Designing a minibinder against the PP2A 55 kDa regulatory subunit B

A surface built from beta strands poses a mixed chemical problem: backbone groups need hydrogen-bond partners, and greasy side chains need cover without stranding the charges beside them. Here that surface belonged to the 55 kDa regulatory subunit B of serine/threonine-protein phosphatase 2A. All structures and binding changes were computed, not measured.

Target: MDTEGPIEPDQTFEPVDQITWKFNQVKGNIDADVHTEADVISCVEFSHDGEYLATGDKGGRVVIFQRDQSGKNTVYSAFQSHEHEFDYLKSLEIDEKINQIRWLKKKNAANFILSTNDKTIKLWKMSE

Starting binder: SKKKSEKIAFQFQFPPENNGDDDKDSPRIKQILLEIAEKVLEDDDVDDDDLEKPLEKVDKLFNKINKKMDDD

Modelled complex:
């Protein structure tokens, strides 16, 4: 009774408008001849309104893209969020890889994000 | 005409991990702490002029959580 074709088999009502998926862009350095482990994307997060896309990589960088009028995401900002560290007391390296990014909900014109590695949460303001 | 991104780098540290103890809950705890920080910052009026008060609230909350974890 399930596992049917493209038509919804258990339809007792009219279909609603459905999301149409279209390819837009690939982000990351997959097409380059030079690719390092640090360039591997480790997390992604859209802003709450969909205007921005944040990516974090294993090298500790955050790249923020902004959607333009054509629907393409172009680089808005890029920065080194976390750095490699060595904890001498524990003989422990602290990896700079970005584990997570969260956008704060807008209450004013400023956009804020939180970014994390294994040790630290950082708060960043995205300003014009 | 374009100064796109700026940073106000304020940071918190996750509570120290227990050495030699059970580490399997550490990523889950960090996720919870991040969500708490996110909510505290969202509930307060975070803007360009006054980041100190919301950030102090996060610090105080992390310290309370850290103390409770030590009591176990």
């Amino acid at each position: 009774m399930d596992t049917e074709g493209p038509i919804e088999p258990d339809q007792t009502f009219e279909p609603v408008d459905q999301i149409t998926w279209k390819f837009n862009q690939v982000k990351g350095n997959i097409d380059a001849d030079v690719h390092t482990e640090a360039d591997v994307i480790s997390c992604v997060e859209f802003s709450h309104d969909g205007e921005y896309l944040a990516t974090g990589d294993k090298g500790g960088r955050v790249v923020i893209f902004q959607r333009d009028q054509s629907g393409k995401n172009t680089v808005y900002s890029a920065f080194q969020s976390h750095e490699h560290e060595f904890d001498y007391l524990k003989s422990l390296e602290i990896d700079e890889k970005i584990n997570q990014i969260r956008w704060l909900k807008k209450k004013n014109a400023a956009n804020f994000i939180l970014s994390t590695n294994d040790k630290t949460i950082k708060l960043w303001k995205m300003s014009e | 005409s374009k100064k796109k991104s700026e940073k106000i780098a304020f940071q918190f540290q996750f509570p120290p991990e227990n050495n030699g103890d059970d580490d399997k809950d550490s990523p889950r705890i960090k996720q919870i702490l991040l969500e708490i920080a996110e909510k505290v910052l969202e509930d307060d009026d975070v803007d360009d002029d006054d980041l100190e008060k919301p950030l102090e609230k996060v610090d105080k909350l992390f310290n309370k959580i850290n103390k409770k974890m030590d009591d176990d």

The 72-residue binder met the target with a strand and a helix, backed by a second helix. Below, residues numbered above 72 are the target's and the rest are the binder's. Each round began from the current lead, and changes were carried forward only when predicted binding improved.

The first round changed A to S at position 9 and G to K at position 20. A9 grazed target L123, and G20 had no steady partner. With both changes present, the predicted hold on the target stayed about the same. S9 only brushed K122 and L123 while K20 stayed free, probably leaving little to gain or lose.

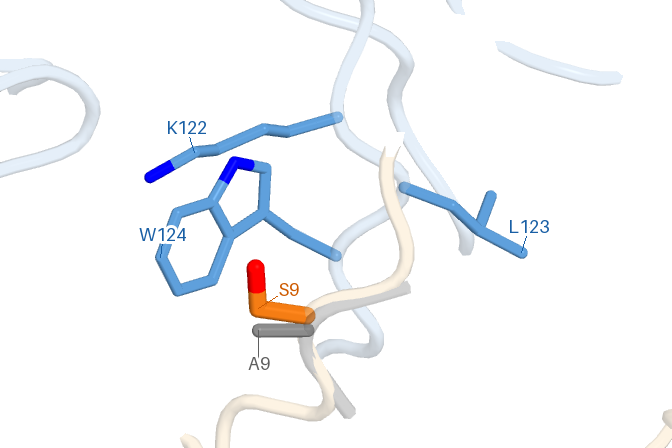
A to S at position 9 near target K122, L123 and W124, with the old side chain gray, the new orange and the target blue. In every panel, a dashed line is a polar contact in that particular model; the text follows the consensus of the predictions, so the two can differ.

Round two changed E to L at position 38 and L to M at position 41. In the first helix, E38 formed a salt bridge with target R102, and L41 lay against L104 and L114. Predicted affinity stood level with the current lead's. L38 touched R102, L104 and L114, and M41 added L123, so extra nonpolar contact may have offset the lost bridge.

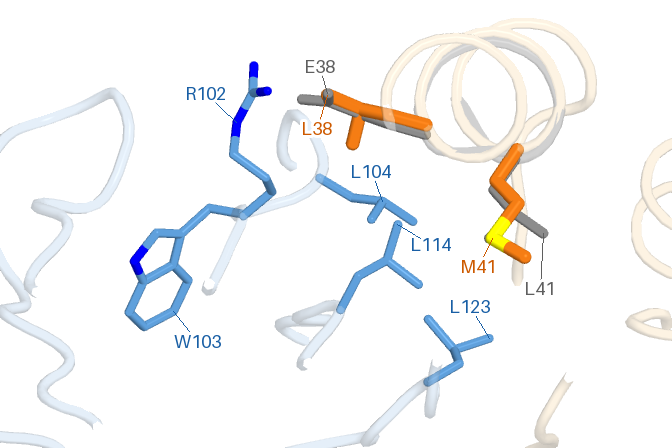
E to L at position 38 and L to M at position 41, near target R102, L104, L114 and L123.

Round three changed E to L at position 42, where glutamate rested on target L104 and K105 and hydrogen-bonded to the K105 backbone. For this variant, predicted affinity declined. No reliable pose emerged, but leucine's side chain cannot hydrogen-bond, a plausible cause.

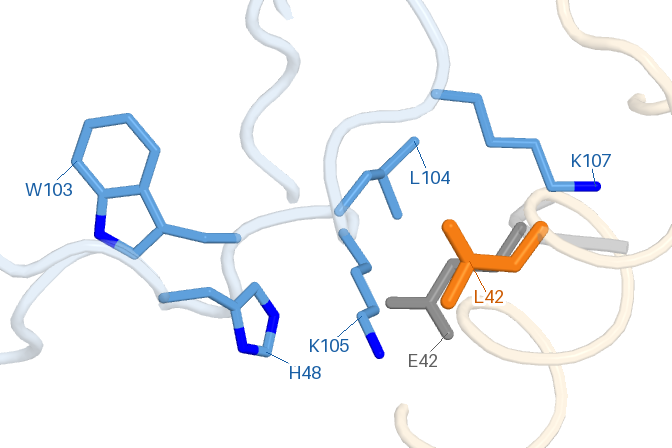
E to L at position 42, near target L104, K105 and K107.

Round four changed V to I at loop position 46. Valine touched target F112 and made a backbone hydrogen bond to N108. The change left modelled binding essentially unaltered. Isoleucine kept both contacts and added L104 and K106, suggesting spare room but little reward for filling it.

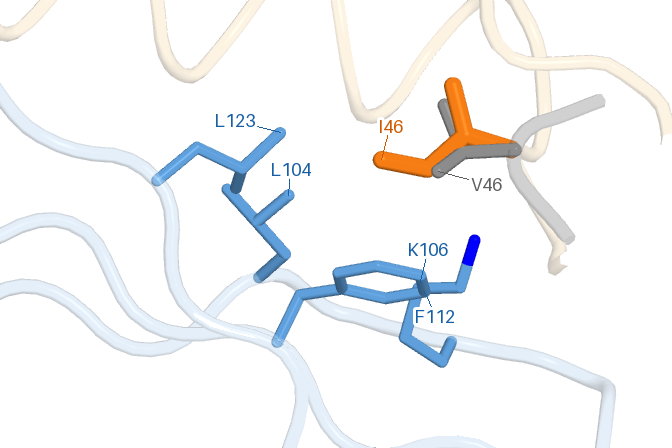
V to I at position 46, near target L104, K106 and F112.

Round five changed K to Y at position 3 and D to E at position 48. K3 skimmed target E128, and D48 paired with K125. Predicted binding stayed where it was. Y3 found no stable partner and E48 kept the salt bridge, which apparently accepted either acid.

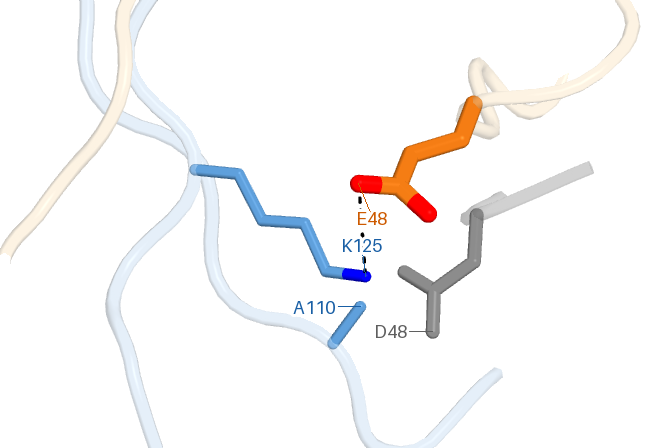
D to E at position 48, near target A110 and K125.

Round six changed S to Y at position 1, which had no steady contact, and E to W at position 38, the partner of target R102. The model showed much the same binding. Y1 grazed V75, while W38 lay against R102 and L114 and hydrogen-bonded to the W103 backbone. Again, other contacts seemed able to replace the bridge.

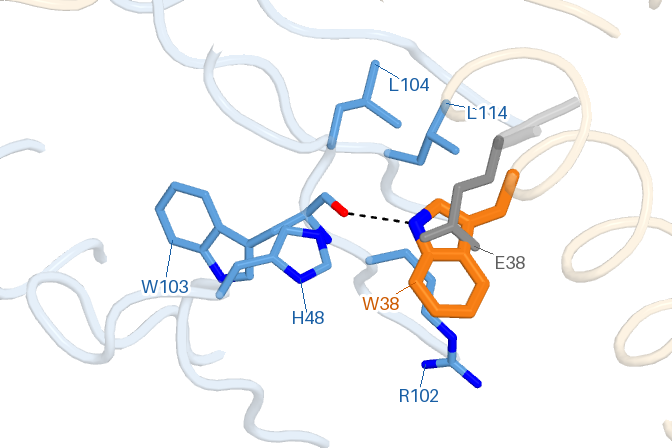
E to W at position 38, near target R102, W103 and L114.

Round seven changed Q to W at position 11 and L to Q at position 34. Q11 touched target T120 and K122, while L34 nestled among Q100, R102, L114, T116 and I121. With this pair, the predicted hold loosened sharply, and the model could not place the binder confidently. Burying a polar amide at 34 was a likely cost, though the bulky tryptophan could also have been responsible.

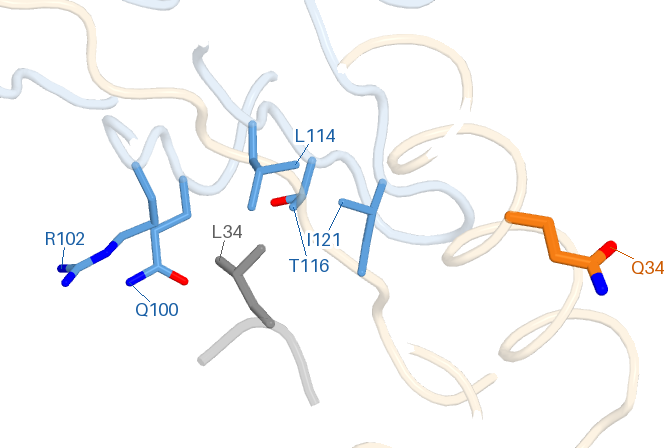
L to Q at position 34, overlaid on the earlier pose, among target Q100, R102, L114, T116 and I121.

Round eight changed L to V at position 41, which covered target L104 and L114. Predicted affinity fell below the current lead's, without a trustworthy pose. Since methionine had been tolerated, valine was probably too short, or its beta branch suited the helix poorly.

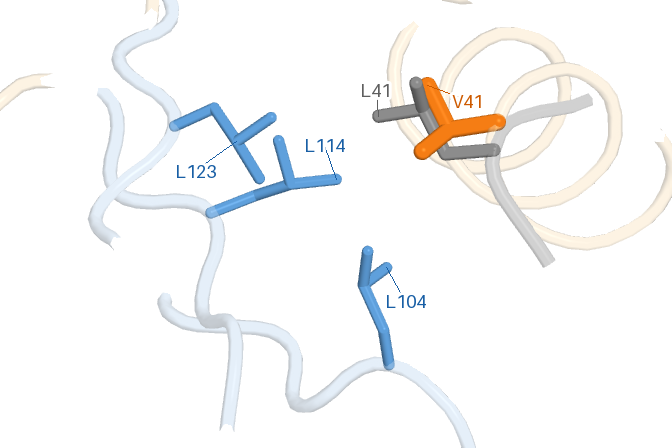
L to V at position 41, near target L104, L114 and L123.

Round nine changed P to K at position 15, a loop residue with no steady target contact. Predicted affinity improved, and this variant became the current lead. K15 had no steady partner either, so the contacts did not explain the gain.

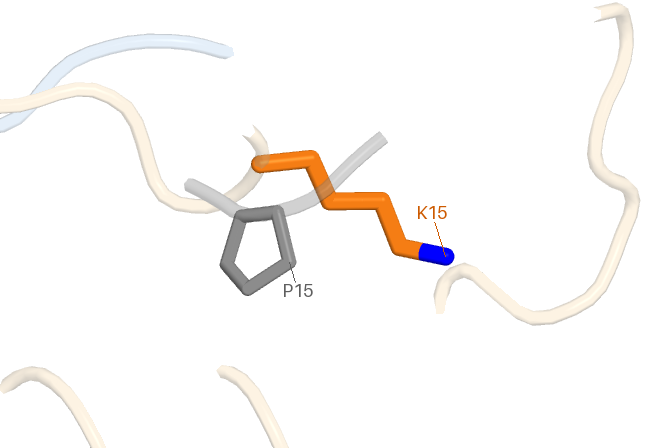
P to K at position 15, with no target residue close enough to draw.

Round ten changed S to Q at position 26 and A to L at position 37, first-helix sites that lacked lasting contacts. The pair strengthened modelled binding and was carried forward. Q26 brushed target D118 and K119, and L37 reached L114. Longer side chains may have closed gaps beneath the helix, though neither was tested alone.

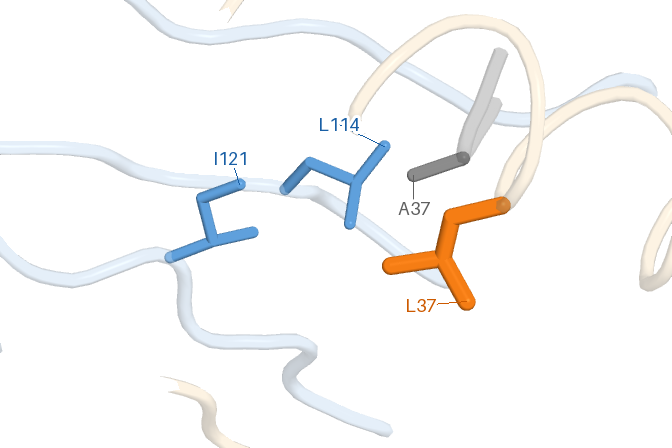
A to L at position 37, near target L114 and I121.

Round eleven changed I to E at position 8 and V to I at position 46. I8, on the strand, lay against target K122 and W124, and V46 now made a backbone hydrogen bond to K107. Predicted binding got much worse. E8 only skimmed W124, K125 and S127, while I46 contacted N108 and F112. Because I46 had been harmless earlier, the glutamate was the likelier cause.

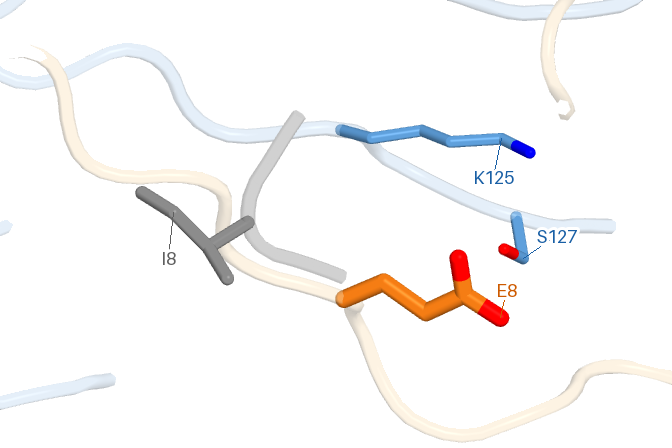
I to E at position 8 near target K125 and S127, with the old binder overlaid on the new pose.

Round twelve changed I to E at position 8 alone, again replacing the partner of target K122 and W124. The model indicated impaired binding, though less severely. E8 barely reached L123 and W124, suggesting that a carboxylate was a poor substitute for hydrocarbon against the tryptophan ring.

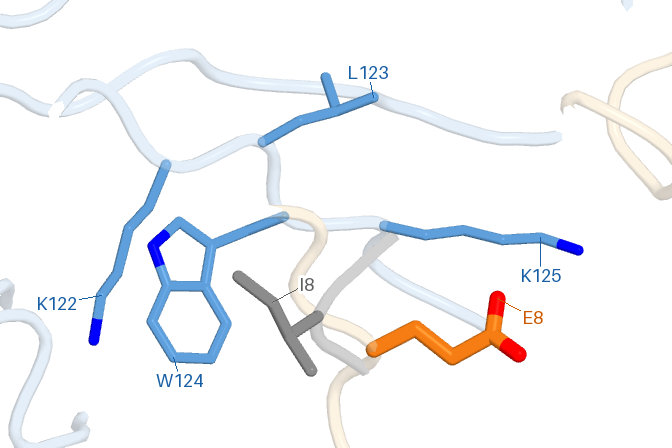
I to E at position 8, near target K122, L123, W124 and K125.

Round thirteen changed S to L at position 5 and K to M at position 30. S5 paired backbones with target S127, while K30 hydrogen-bonded to N99 and T116 and touched I121. With both present, the predicted hold tightened, giving a new current lead. L5 kept the backbone bond, M30 lay along D118, K119, T120 and I121, and K15 gained a salt bridge to D87. An uncharged chain may have sat more comfortably beside I121, but the credit could not be divided.

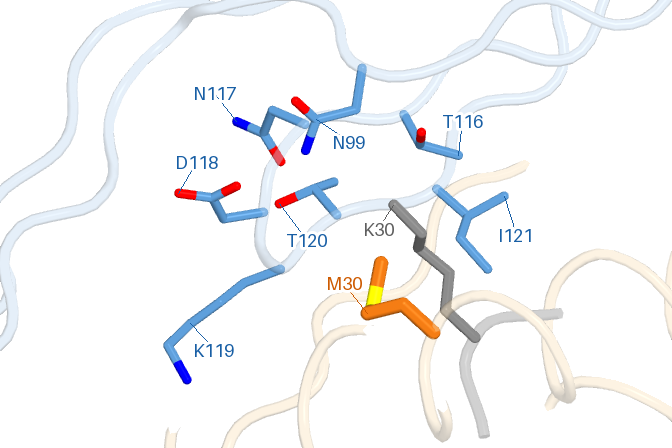
K to M at position 30, near target N99, T116, D118, K119, T120 and I121.

Round fourteen changed K to P at position 4 and E to R at position 6. K4 touched target Y76, S127 and E128, while E6 hydrogen-bonded to S77 and rested on F79 and M126. Predicted affinity dropped below the current lead's. Both new residues made only glancing contacts, the pose shifted, and K7 lost its backbone pairing with K125, as though this end of the strand had come unseated.

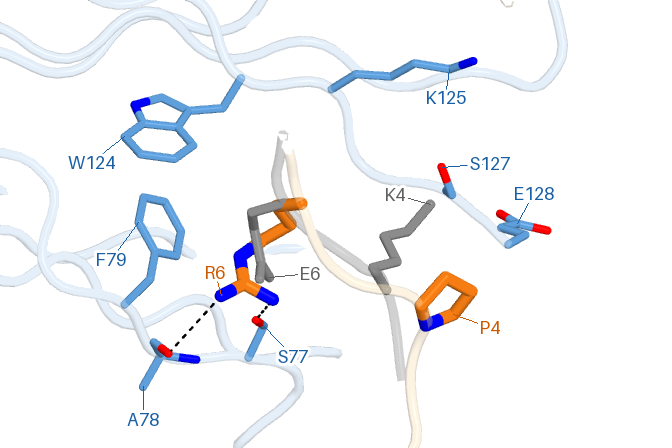
K to P at position 4 and E to R at position 6, near target S77, F79, S127 and E128.

Round fifteen changed Q to D at position 13 and N to L at position 18. Q13 hydrogen-bonded to target E85 and T120 and touched I94 and K119, whereas N18 was free. Predicted affinity declined. D13 merely grazed K119 and T120, and L18 found no partner. Aspartate was probably too short and repelled by E85, although it was not tested alone.

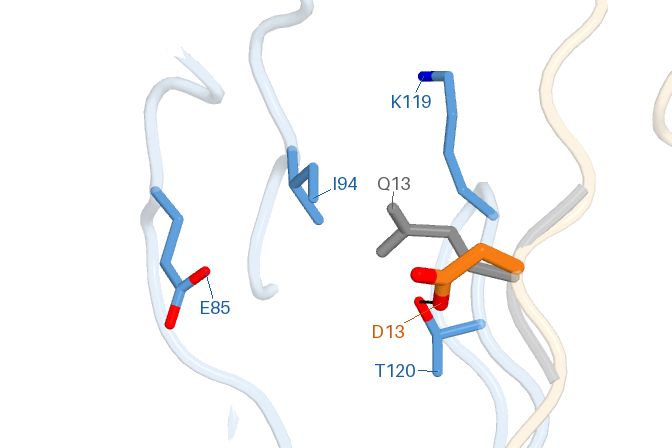
Q to D at position 13, near target E85, I94, K119 and T120.

Round sixteen changed I to E at position 8 and L to F at position 51. I8 touched target K122 and W124, and L51, in the second helix, touched F112. The pair greatly weakened modelled binding. E8 kept both neighbors and F51 added L123, while the K15 bridge to D87 disappeared. Glutamate apparently suited this spot poorly even when it stayed in contact.

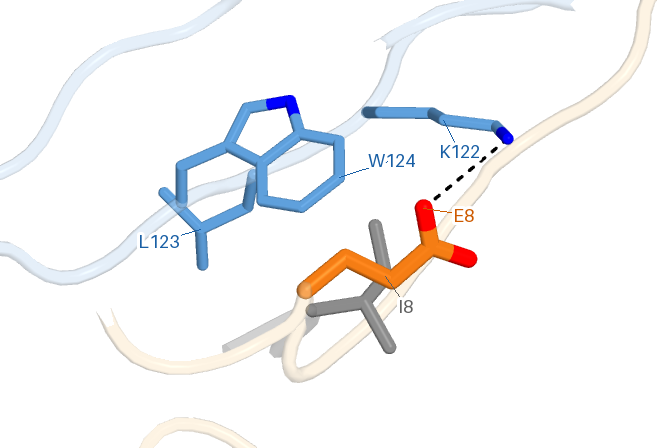
I to E at position 8, beside target K122, L123 and W124.

Round seventeen changed E to R at position 6 alone, replacing the partner of target S77, F79 and M126. Predicted binding got far worse. R6 only brushed S127, the pose moved, and K7 again lost its pairing with K125. A long cation presumably could not reproduce glutamate's fit or its hydrogen bond. Why the loss was milder alongside P4 remained unclear.

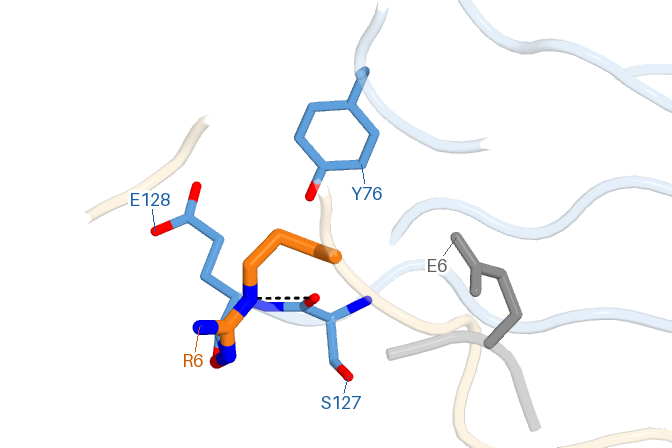
E to R at position 6 near target Y76, S127 and E128, with the old binder overlaid on the new pose.

Round eighteen changed L to F at position 51 alone, where leucine met target F112. The model showed about the same binding. F51 added L104 and L123, so the ring seemed to fit without benefit, which pointed to E8 as the main trouble in round sixteen.

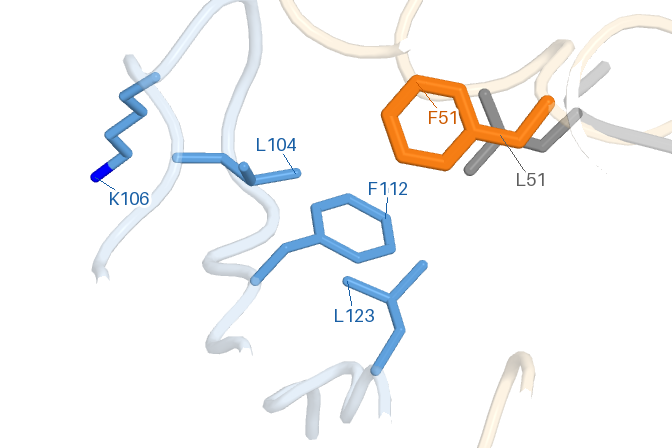
L to F at position 51, near target L104, F112 and L123.

Round nineteen changed Q to P at position 31 and E to V at position 38. Q31 hydrogen-bonded to target Q100, and E38 bridged to R102 and touched L104. With both present, the predicted hold loosened greatly. P31 barely met Q100, while V38 still touched R102 and L104. Since position 38 had accepted leucine and tryptophan, proline disrupting the helix was the likelier cause, though valine also favors helices poorly.

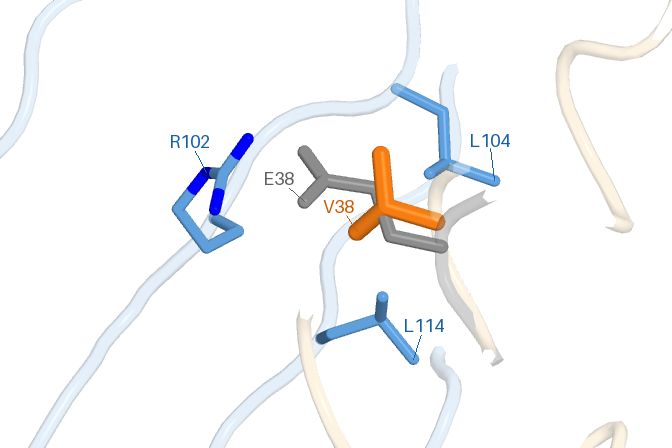
E to V at position 38, near target R102, L104 and L114.

The best design came from round thirteen and carried L5, K15, Q26, M30 and L37. It was predicted to bind far better than the start, with a confidently modelled interface.

Final binder: SKKKLEKIAFQFQFKPENNGDDDKDQPRIMQILLEILEKVLEDDDVDDDDLEKPLEKVDKLFNKINKKMDDD

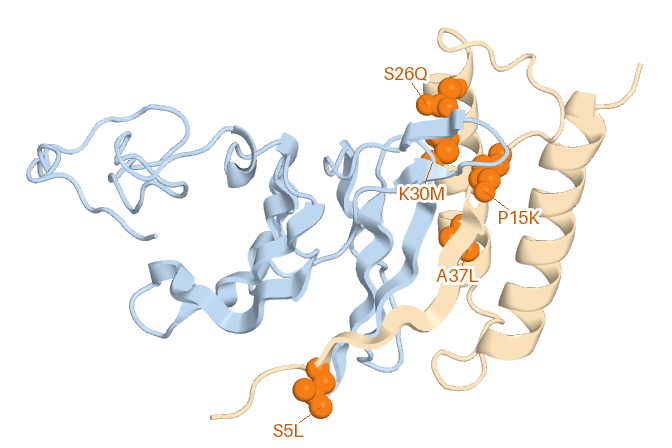
The final complex, with the target pale blue, the binder pale orange and the changed side chains as orange spheres.

The predictions favor a binder whose positions 5 to 14 pair backbones with the target strand running from K119 to S127. Along it, they favor glutamate at 6 for S77, a hydrophobe at 8 against W124 and, less certainly, glutamine at 13 for E85 and T120. Lysine at 15 is preferred to proline, possibly for its reach toward D87.

On the first helix, they favor sizeable nonpolar side chains at 30, 34, 37 and 41 over target L104, L114, I121 and L123, flanked by glutamines at 26 and 31 and by glutamate at 42 for the K105 backbone. Positions 38, 46, 48 and 51 allow some latitude. The clearest things to avoid are arginine at 6, glutamate at 8, valine at 41 and leucine at 42. Aspartate at 13, proline at 31 and a polar residue at 34 are also suspect, though each was seen only alongside another change.